# Side-chain replacements in a minibinder against a bacterial isomerase

A lone arginine stands among the aspartates, glutamate and nonpolar side chains of a largely helical site on 5-carboxymethyl-2-hydroxymuconate Delta-isomerase from Acidimicrobiia. This site was the target of a 71-residue minibinder.

Target sequence: MPHIIIEHSANLAKLTDMDALVDAVHQAALDDGLPALDALRTRAAPRDHYRIADGDPAYGFVYLTARIGPGREPETIQRFLNRLIDTVDEVLAPLQPDHPVAISAEVQLIDPTMRINRNHIRTHLAGGPRT

Starting binder sequence: SEIKKKILRKGQKILRPLIRILHKKKRRVEELEKEGKEENEEEIKKLKEEIEIVQKQIAIVLKVILAVKNS

In silico complex, binder last:
């Protein structure tokens, strides 16, 4: 189930590689162990229209949202969020002197009765039927 | 360009272990500080120096990836 959405100010795509950030966050989540490989989907979502604080165009933002199922302990959630936000901070660190970036992360709990999951990737990774 | 895509993939493959190493070293510093800062002072200092080196390597790799992407 886990979906990670990296919402960000569009200016960051010109200052660093957003594909590298997506990959780093994806791997950090797997290394933490909360999500399974066959369930994790990570993506970037650029915002072209935004305002940060006093409006200095040098500023950026990253807002991480992780959609997961319920039932995990608060400590497990905090460990996971800290791993993700630390990774974003590490990747964006070279920008911070000239381009301050505000970084936030949250979990959104998804009610399993309010979603449907059909994951053909899981079958493929398990070596599914062969022809 | 196929050459450009190949270089970008290789850059990301180099970046992954650097970020993992950085995280592992930072976690180790936290563990040592919790255990006893004064007892572990020498090891903590060494790890922090290694962290700075890895951070610079990450910055260089990211710079190269972006430059290739924009060429």
């Amino acid at each position: 189930m886990p979906h990670i959405i990296i919402e960000h100010s569009a200016n960051l795509a010109k200052l660093t590689d957003m594909d590298a950030l997506v990959d780093a966050v994806h791997q950090a989540a797997l290394d933490d162990g909360l999500p399974a490989l066959d369930a994790l989907r990570t993506r970037a979502a650029p915002r072209d229209h935004y305002r940060i604080a006093d409006g200095d165009p040098a500023y950026g933002f990253v807002y991480l949202t992780a959609r997961i199922g319920p039932g995990r302990e608060p400590e497990t959630i905090q460990r996971f969020l800290n791993r993700l936000i630390d990774t974003v901070d590490e990747v964006l660190a070279p920008l911070q002197p000239d381009h301050p970036v505000a970084i936030s992360a949250e979990v959104q709990l998804i009610d399993p009765t309010m979603r449907i999951n059909r994951n053909h990737i899981r079958t493929h990774l398990a070596g599914g039927p062969r022809t | 360009s196929e050459i450009k895509k190949k270089i970008l993939r290789k850059g990301q493959k180099i970046l992954r272990p650097l970020i993992r190493i950085l995280h592992k070293k930072k976690r180790r510093v936290e563990e040592l500080e919790k255990e006893g800062k004064e007892e572990n002072e020498e090891e903590i200092k060494k790890l922090k120096e290694e962290i700075e080196i890895v951070q610079k390597q990450i910055a260089i790799v990211l710079k190269v990836i972006l430059a290739v992407k924009n060429s």

All structures and outcomes here come from computed predictions, not from measurements.

In the starting model, binder helix 1 supplied salt bridges from R16, R20 and K26 to target D23, D31 and E90, respectively. Binder L22 also lay against E90, and H23 met the site's arginine, R83. On helix 2, A59 touched target P94, L62 touched V91, I65 touched D17, and L66 touched L15 and T16, while K69 paired with target D17 and D19.

A script chose each replacement and applied it to the current lead, the best design up to that point.

## Variant 1: L62->F

Binder L62, which rested against target V91, was replaced with phenylalanine. The replacement was predicted to be strongly affinity-reducing, and the starting design remained the lead. No reliable binding arrangement emerged, so the new contacts were unknown. The rigid aromatic ring may have been too large for the space that leucine occupied.

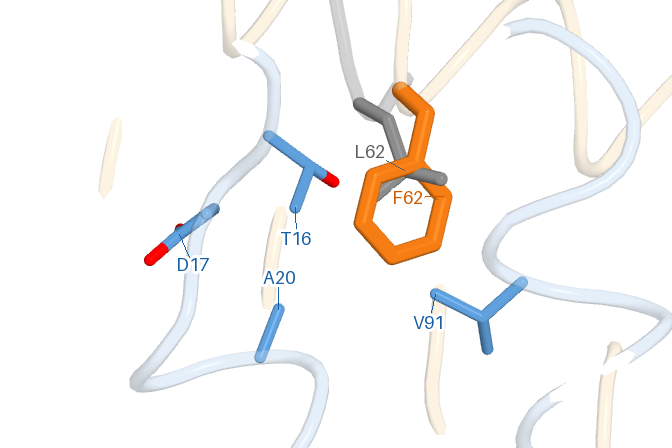
Binder L62->F, with the old side chain in gray, the new one in orange, and target T16, D17, A20 and V91 in blue. Throughout, dashed lines are the polar contacts of just the one model drawn; the description keeps to bonds found in a majority of the models.

## Variant 2: I65->R

On binder helix 2, I65 lay against target D17 and was changed to arginine. Compared with the current lead, I65->R was predicted to enhance affinity, and it was carried forward. Arginine kept the packing against D17 and added a salt bridge to it, while binder Q12 gained contact with target D23. A long side chain ending in a positive charge probably suited the aspartate better than a purely nonpolar one.

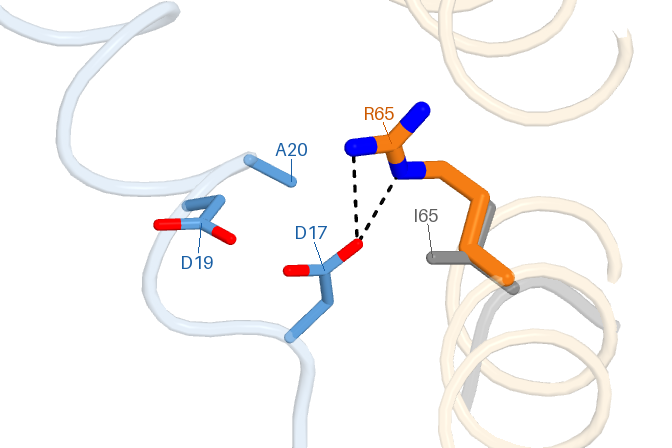
Binder I65->R with target D17, D19 and A20.

## Variant 3: L62->A

The L62->A variant was built from the new lead, shortening the binder side chain that met target V91. It was predicted to be much the weaker binder and was discarded. The binder could not be placed on the target with confidence. Because alanine retains only a methyl group, a loss of hydrophobic packing was a plausible cause.

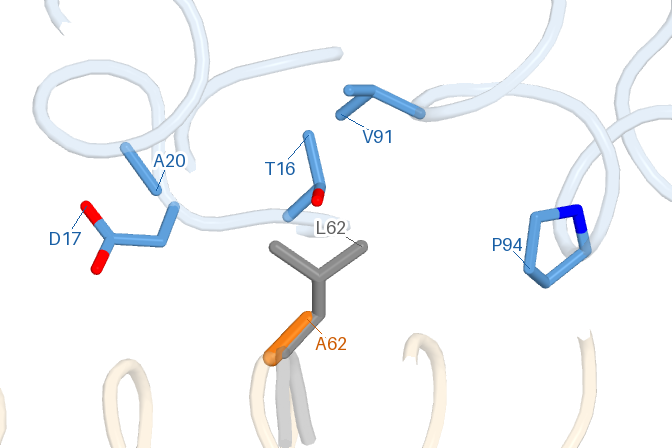
Binder L62->A with target T16, D17, A20, V91 and P94.

## Variant 4: E38->K

This replacement reversed the charge of E38, a binder loop residue with no consistent target contact. It was computed to be affinity-neutral and was not kept. Lysine likewise found no partner, probably lying too far away to benefit from the acidic site. The salt bridge from binder K26 to target E90, seen in the starting model, reappeared without evident benefit.

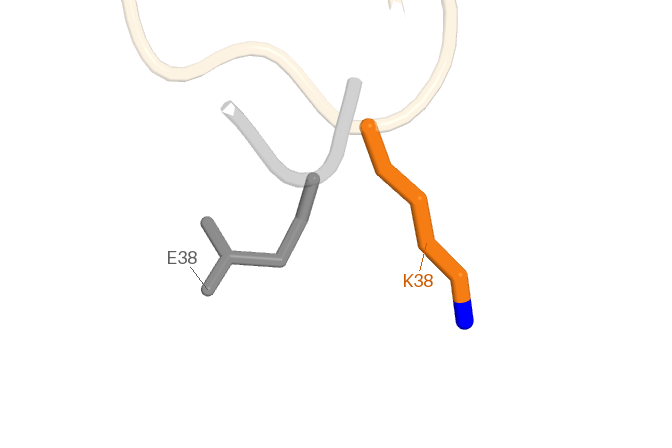
Binder E38->K, with the old binder laid onto the new pose and no target residue close enough to draw.

## Variant 5: L62->V

Valine took the place of binder L62, the neighbor of target V91. Relative to the current lead, L62->V was predicted to reduce affinity, so leucine stayed. Valine only grazed target T16 and D17, and the V91 packing was gone, although binder K26 again paired with target E90. Valine is shorter than leucine and branches nearer the backbone, which suggests that this position needed reach as well as hydrophobicity.

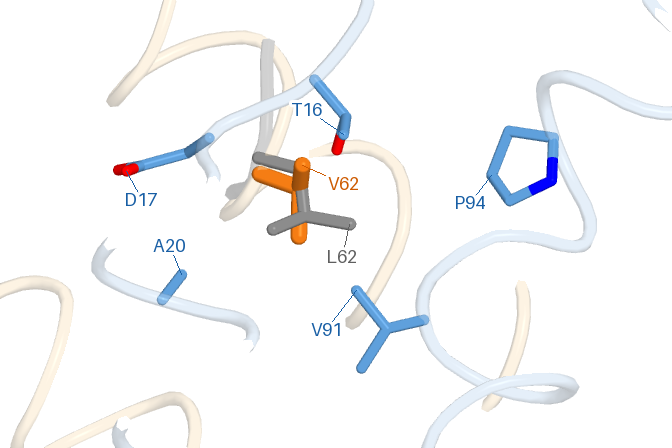
Binder L62->V with target T16, D17, A20, V91 and P94.

## Variant 6: H23->N

On binder helix 1, H23 leaned against target R83 and formed a hydrogen bond to it. The H23->N variant was modelled as a weaker binder than the current lead and was set aside. Asparagine made only glancing contact with target D86, T87 and E90, while the bridge from binder K26 to E90 appeared again. Although asparagine can form hydrogen bonds, it was probably too short to engage R83.

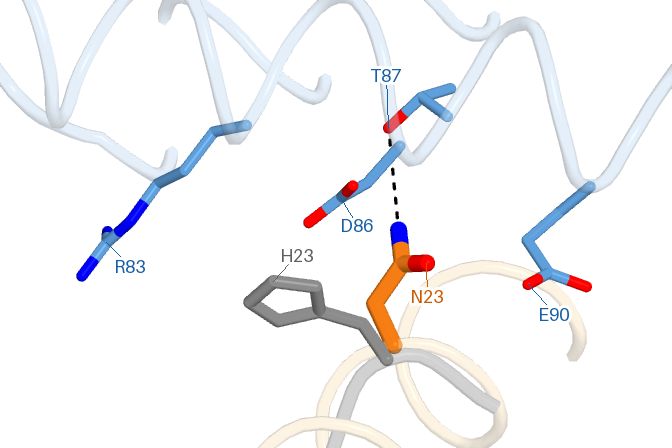
Binder H23->N with target R83, D86, T87 and E90.

## Variant 7: P17->K

Binder P17, within helix 1 and without a persistent target contact, was replaced with lysine. The prediction classed this replacement as affinity-enhancing, and it joined I65->R in the lead. K17 had no stable contact of its own, but target E90 gained a salt bridge from binder K26 and a hydrogen bond from binder Q55. Proline lacks the backbone amide hydrogen used in helical hydrogen bonding, so its removal may have steadied the helix and helped indirectly.

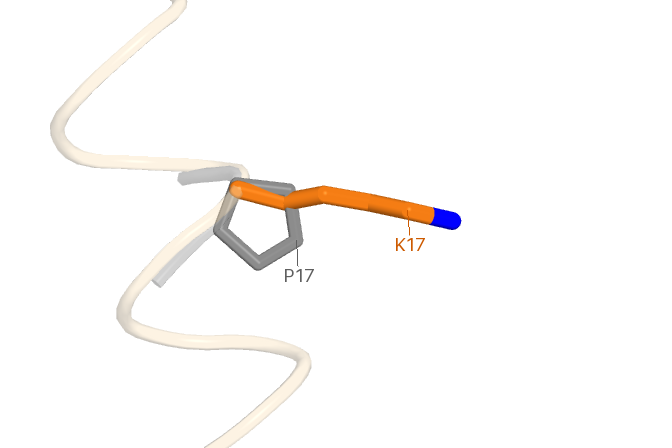
Binder P17->K, with no target residue close enough to draw.

## Variant 8: K25->L

Leucine replaced K25, another residue of binder helix 1 that did not regularly meet the target. Compared with the current lead, K25->L was predicted to preserve affinity, and it was not adopted. Leucine also stayed out of the interface, where its hydrophobic surface might otherwise have been useful.

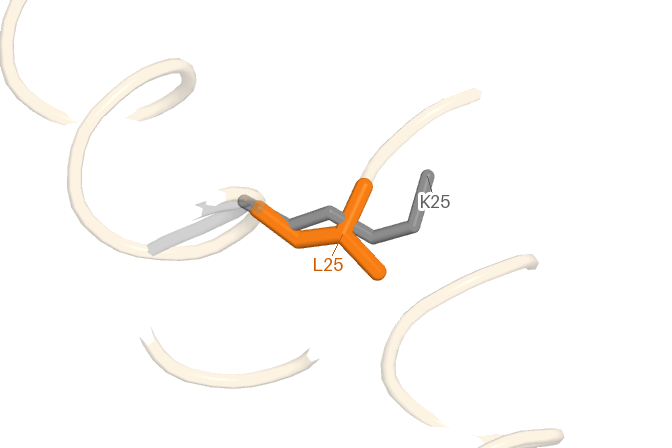
Binder K25->L, with no target residue in drawing range.

## Variant 9: R9->E

The R9->E variant reversed a charge on binder helix 1, at a position lacking any lasting target contact. It was expected to bind neither more strongly nor more weakly, and the lead was unchanged. Glutamate made no steady contact either, and was presumably too distant from the target's carboxylates to be repelled appreciably.

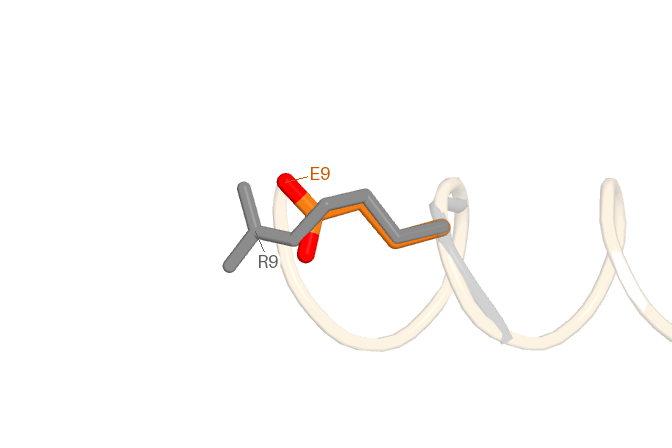
Binder R9->E, with no target residue near enough to show.

## Variant 10: L62->F

Phenylalanine again replaced binder L62 beside target V91, now in a lead carrying P17->K/I65->R. The computed effect was strongly affinity-reducing, and the variant was dropped. This time the ring could be seen against target A20, L21 and V91, but binder A59 lost its contact with target P94. The larger side chain may have wedged helix 2 away from its seat, gaining local contacts at the expense of overall fit.

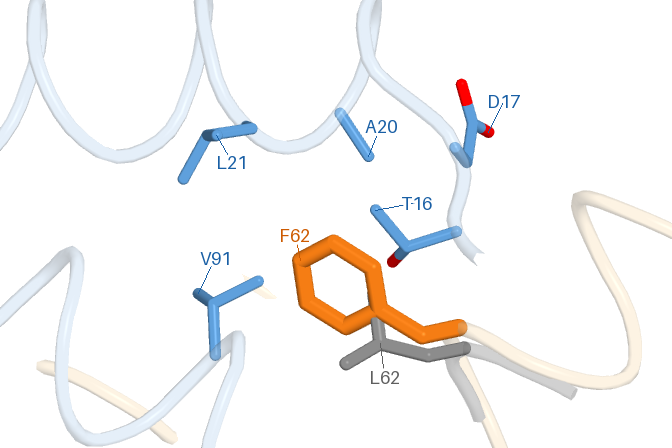
Binder L62->F with target T16, D17, A20, L21 and V91.

## Variant 11: L22->N

Binder L22, which lay against target E90 from helix 1, became asparagine. The replacement was predicted to preserve the affinity of the current lead and was not retained. Asparagine formed a hydrogen bond to E90, and binder I58 came to rest against the same glutamate, while binder Q55 lost its hydrogen bond there. These gains and losses may have roughly cancelled.

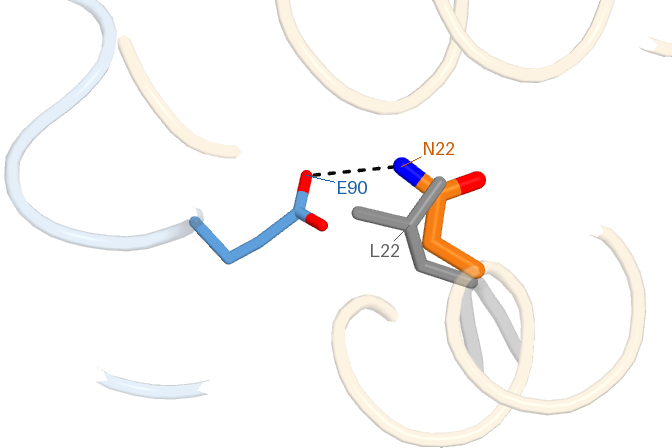
Binder L22->N with target E90.

## Variant 12: Q12->L

In the current lead, Q12 on binder helix 1 touched target D23 and formed a hydrogen bond to it. The Q12->L variant was predicted to be the stronger binder and became the lead. Leucine settled against target A20 as well as D23, although it gave up the hydrogen bond, and the one from binder Q55 to target E90 also disappeared. Covering the methyl group of A20 probably outweighed these losses, since surface hydrogen bonds must compete with water.

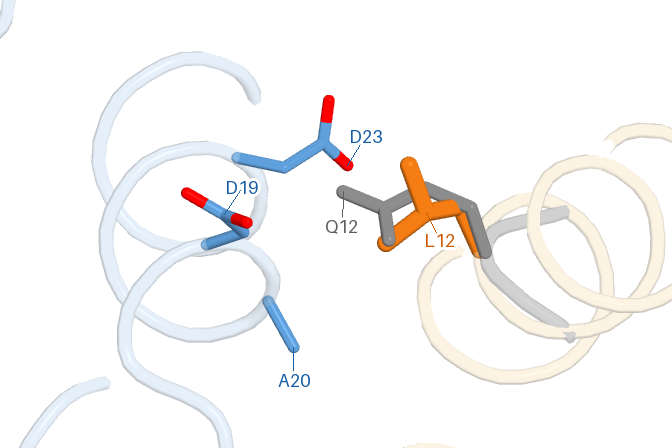
Binder Q12->L with target D19, A20 and D23.

## Variant 13: E38->K

Binder loop residue E38, still without a regular target partner, was changed to lysine in the updated lead. The replacement was again predicted to be affinity-neutral and was left out. K38 remained unengaged. The hydrogen bond from binder Q55 to target E90 returned, suggesting that this intermittent contact had little bearing on the outcomes.

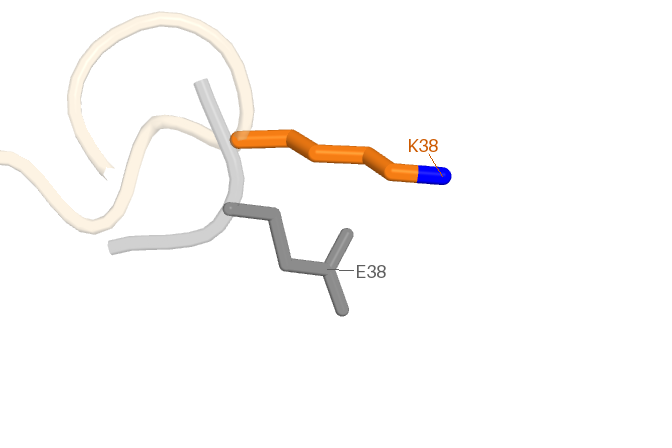
Binder E38->K, with no target residue close enough to draw.

## Variant 14: H23->W

Tryptophan replaced binder H23, the packing and hydrogen-bonding partner of target R83. Compared with the current lead, H23->W was expected to preserve affinity, and histidine was kept. The indole lay against R83 without the hydrogen bond, and binder Q55 again bonded to target E90. Broad aromatic rings often pack well against arginine, which may have compensated for the lost bond.

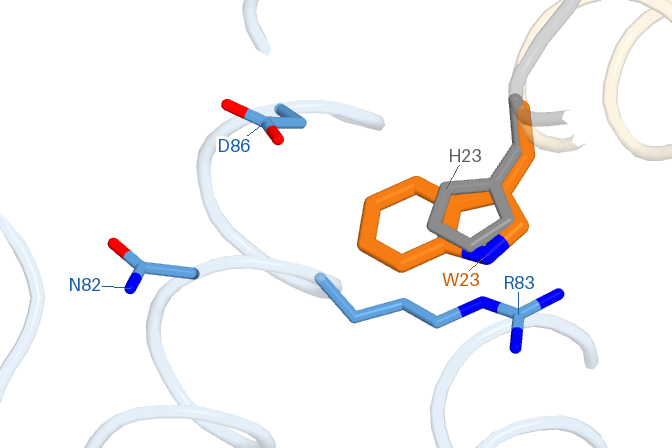
Binder H23->W with target N82, R83 and D86.

## Variant 15: K69->Y

Near the end of binder helix 2, K69 rested on target D17 and formed salt bridges with D17 and D19. The K69->Y variant was computed to be the weaker binder and was not carried forward. Tyrosine merely brushed D19. The likely cost was the loss of positive charge, for which a neutral ring offered the aspartates little in exchange.

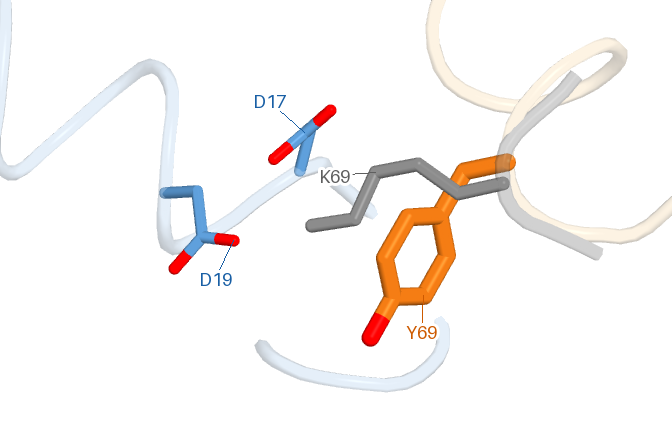
Binder K69->Y with target D17 and D19.

## Variant 16: I58->R

Binder I58, on helix 2 and in only marginal contact with target E90, was replaced with arginine. The predicted effect was affinity-reducing, so isoleucine remained. Arginine nevertheless packed against target E90 and P94, formed a salt bridge with E90 and donated a hydrogen bond to its backbone. These contacts did not explain the result. One possibility was that immobilizing and desolvating the arginine cost more than they returned.

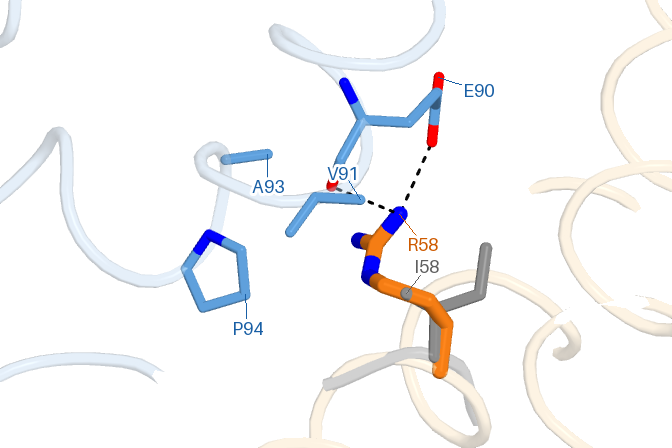
Binder I58->R with target E90, V91, A93 and P94.

## Variant 17: H23->Q

Glutamine replaced binder H23, which touched and hydrogen-bonded to target R83. H23->Q was predicted to preserve affinity, and the current lead stood. Glutamine formed hydrogen bonds to target R83 and T87, while binder R27 came close to the like-charged R83, perhaps offsetting any gain. With one more methylene group than asparagine, glutamine apparently had the reach that the shorter amide lacked.

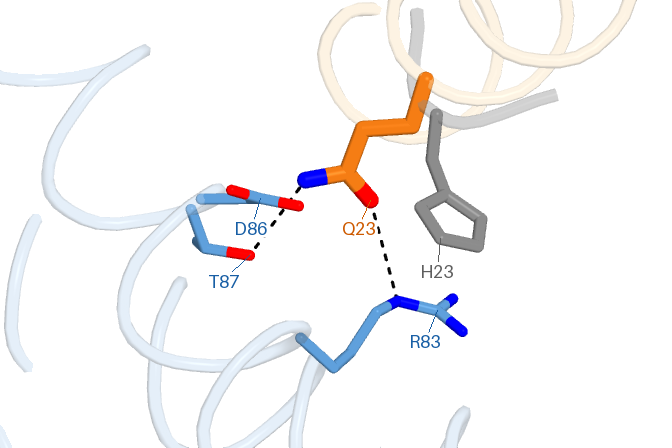
Binder H23->Q with target R83, D86 and T87.

## The final design: Q12->L/P17->K/I65->R

The best design overall was variant 12, carrying Q12->L/P17->K/I65->R. Its predicted binding was far better than that of the starting design, and its interface was modelled with confidence.

Final binder sequence: SEIKKKILRKGLKILRKLIRILHKKKRRVEELEKEGKEENEEEIKKLKEEIEIVQKQIAIVLKVRLAVKNS

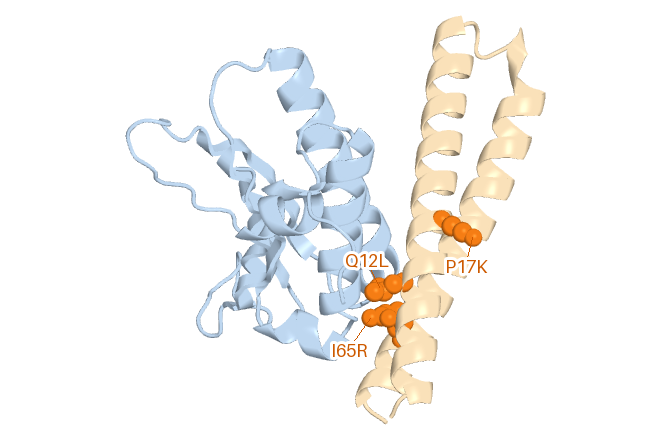
The whole final complex, with the target in pale blue, the binder in pale orange and the side chains of Q12->L/P17->K/I65->R as orange spheres.

## What this target wants from a binder

The predictions favored a closely fitted leucine at binder position 62, against target V91. Valine was worse there, and both alanine and phenylalanine were far worse. Leucine was also preferred to glutamine at position 12, over target A20 and D23. Binder A59 and L66 added packing against target P94 and T16, although neither was varied.

Around this packing, the models favored well-placed positive charges: arginine at binder position 65 for target D17, and lysine at 69 for D17 and D19. Binder R16, R20 and K26 paired with target D23, D31 and E90, but their contributions were not tested. Position 23 appeared to need a side chain able to reach target R83, with histidine, glutamine and tryptophan serving about equally. Position 22 accepted leucine or asparagine beside target E90, and lysine was preferred to proline at 17, probably for the sake of the helix.

The predictions argued against resizing L62, shortening position 23 to asparagine, or exchanging the charge of K69 for an aromatic ring. They also gave no support to adding positive charge indiscriminately: arginine at 58 was unfavorable despite its new contacts, and charge changes away from the interface, at 9, 25 and 38, made little difference.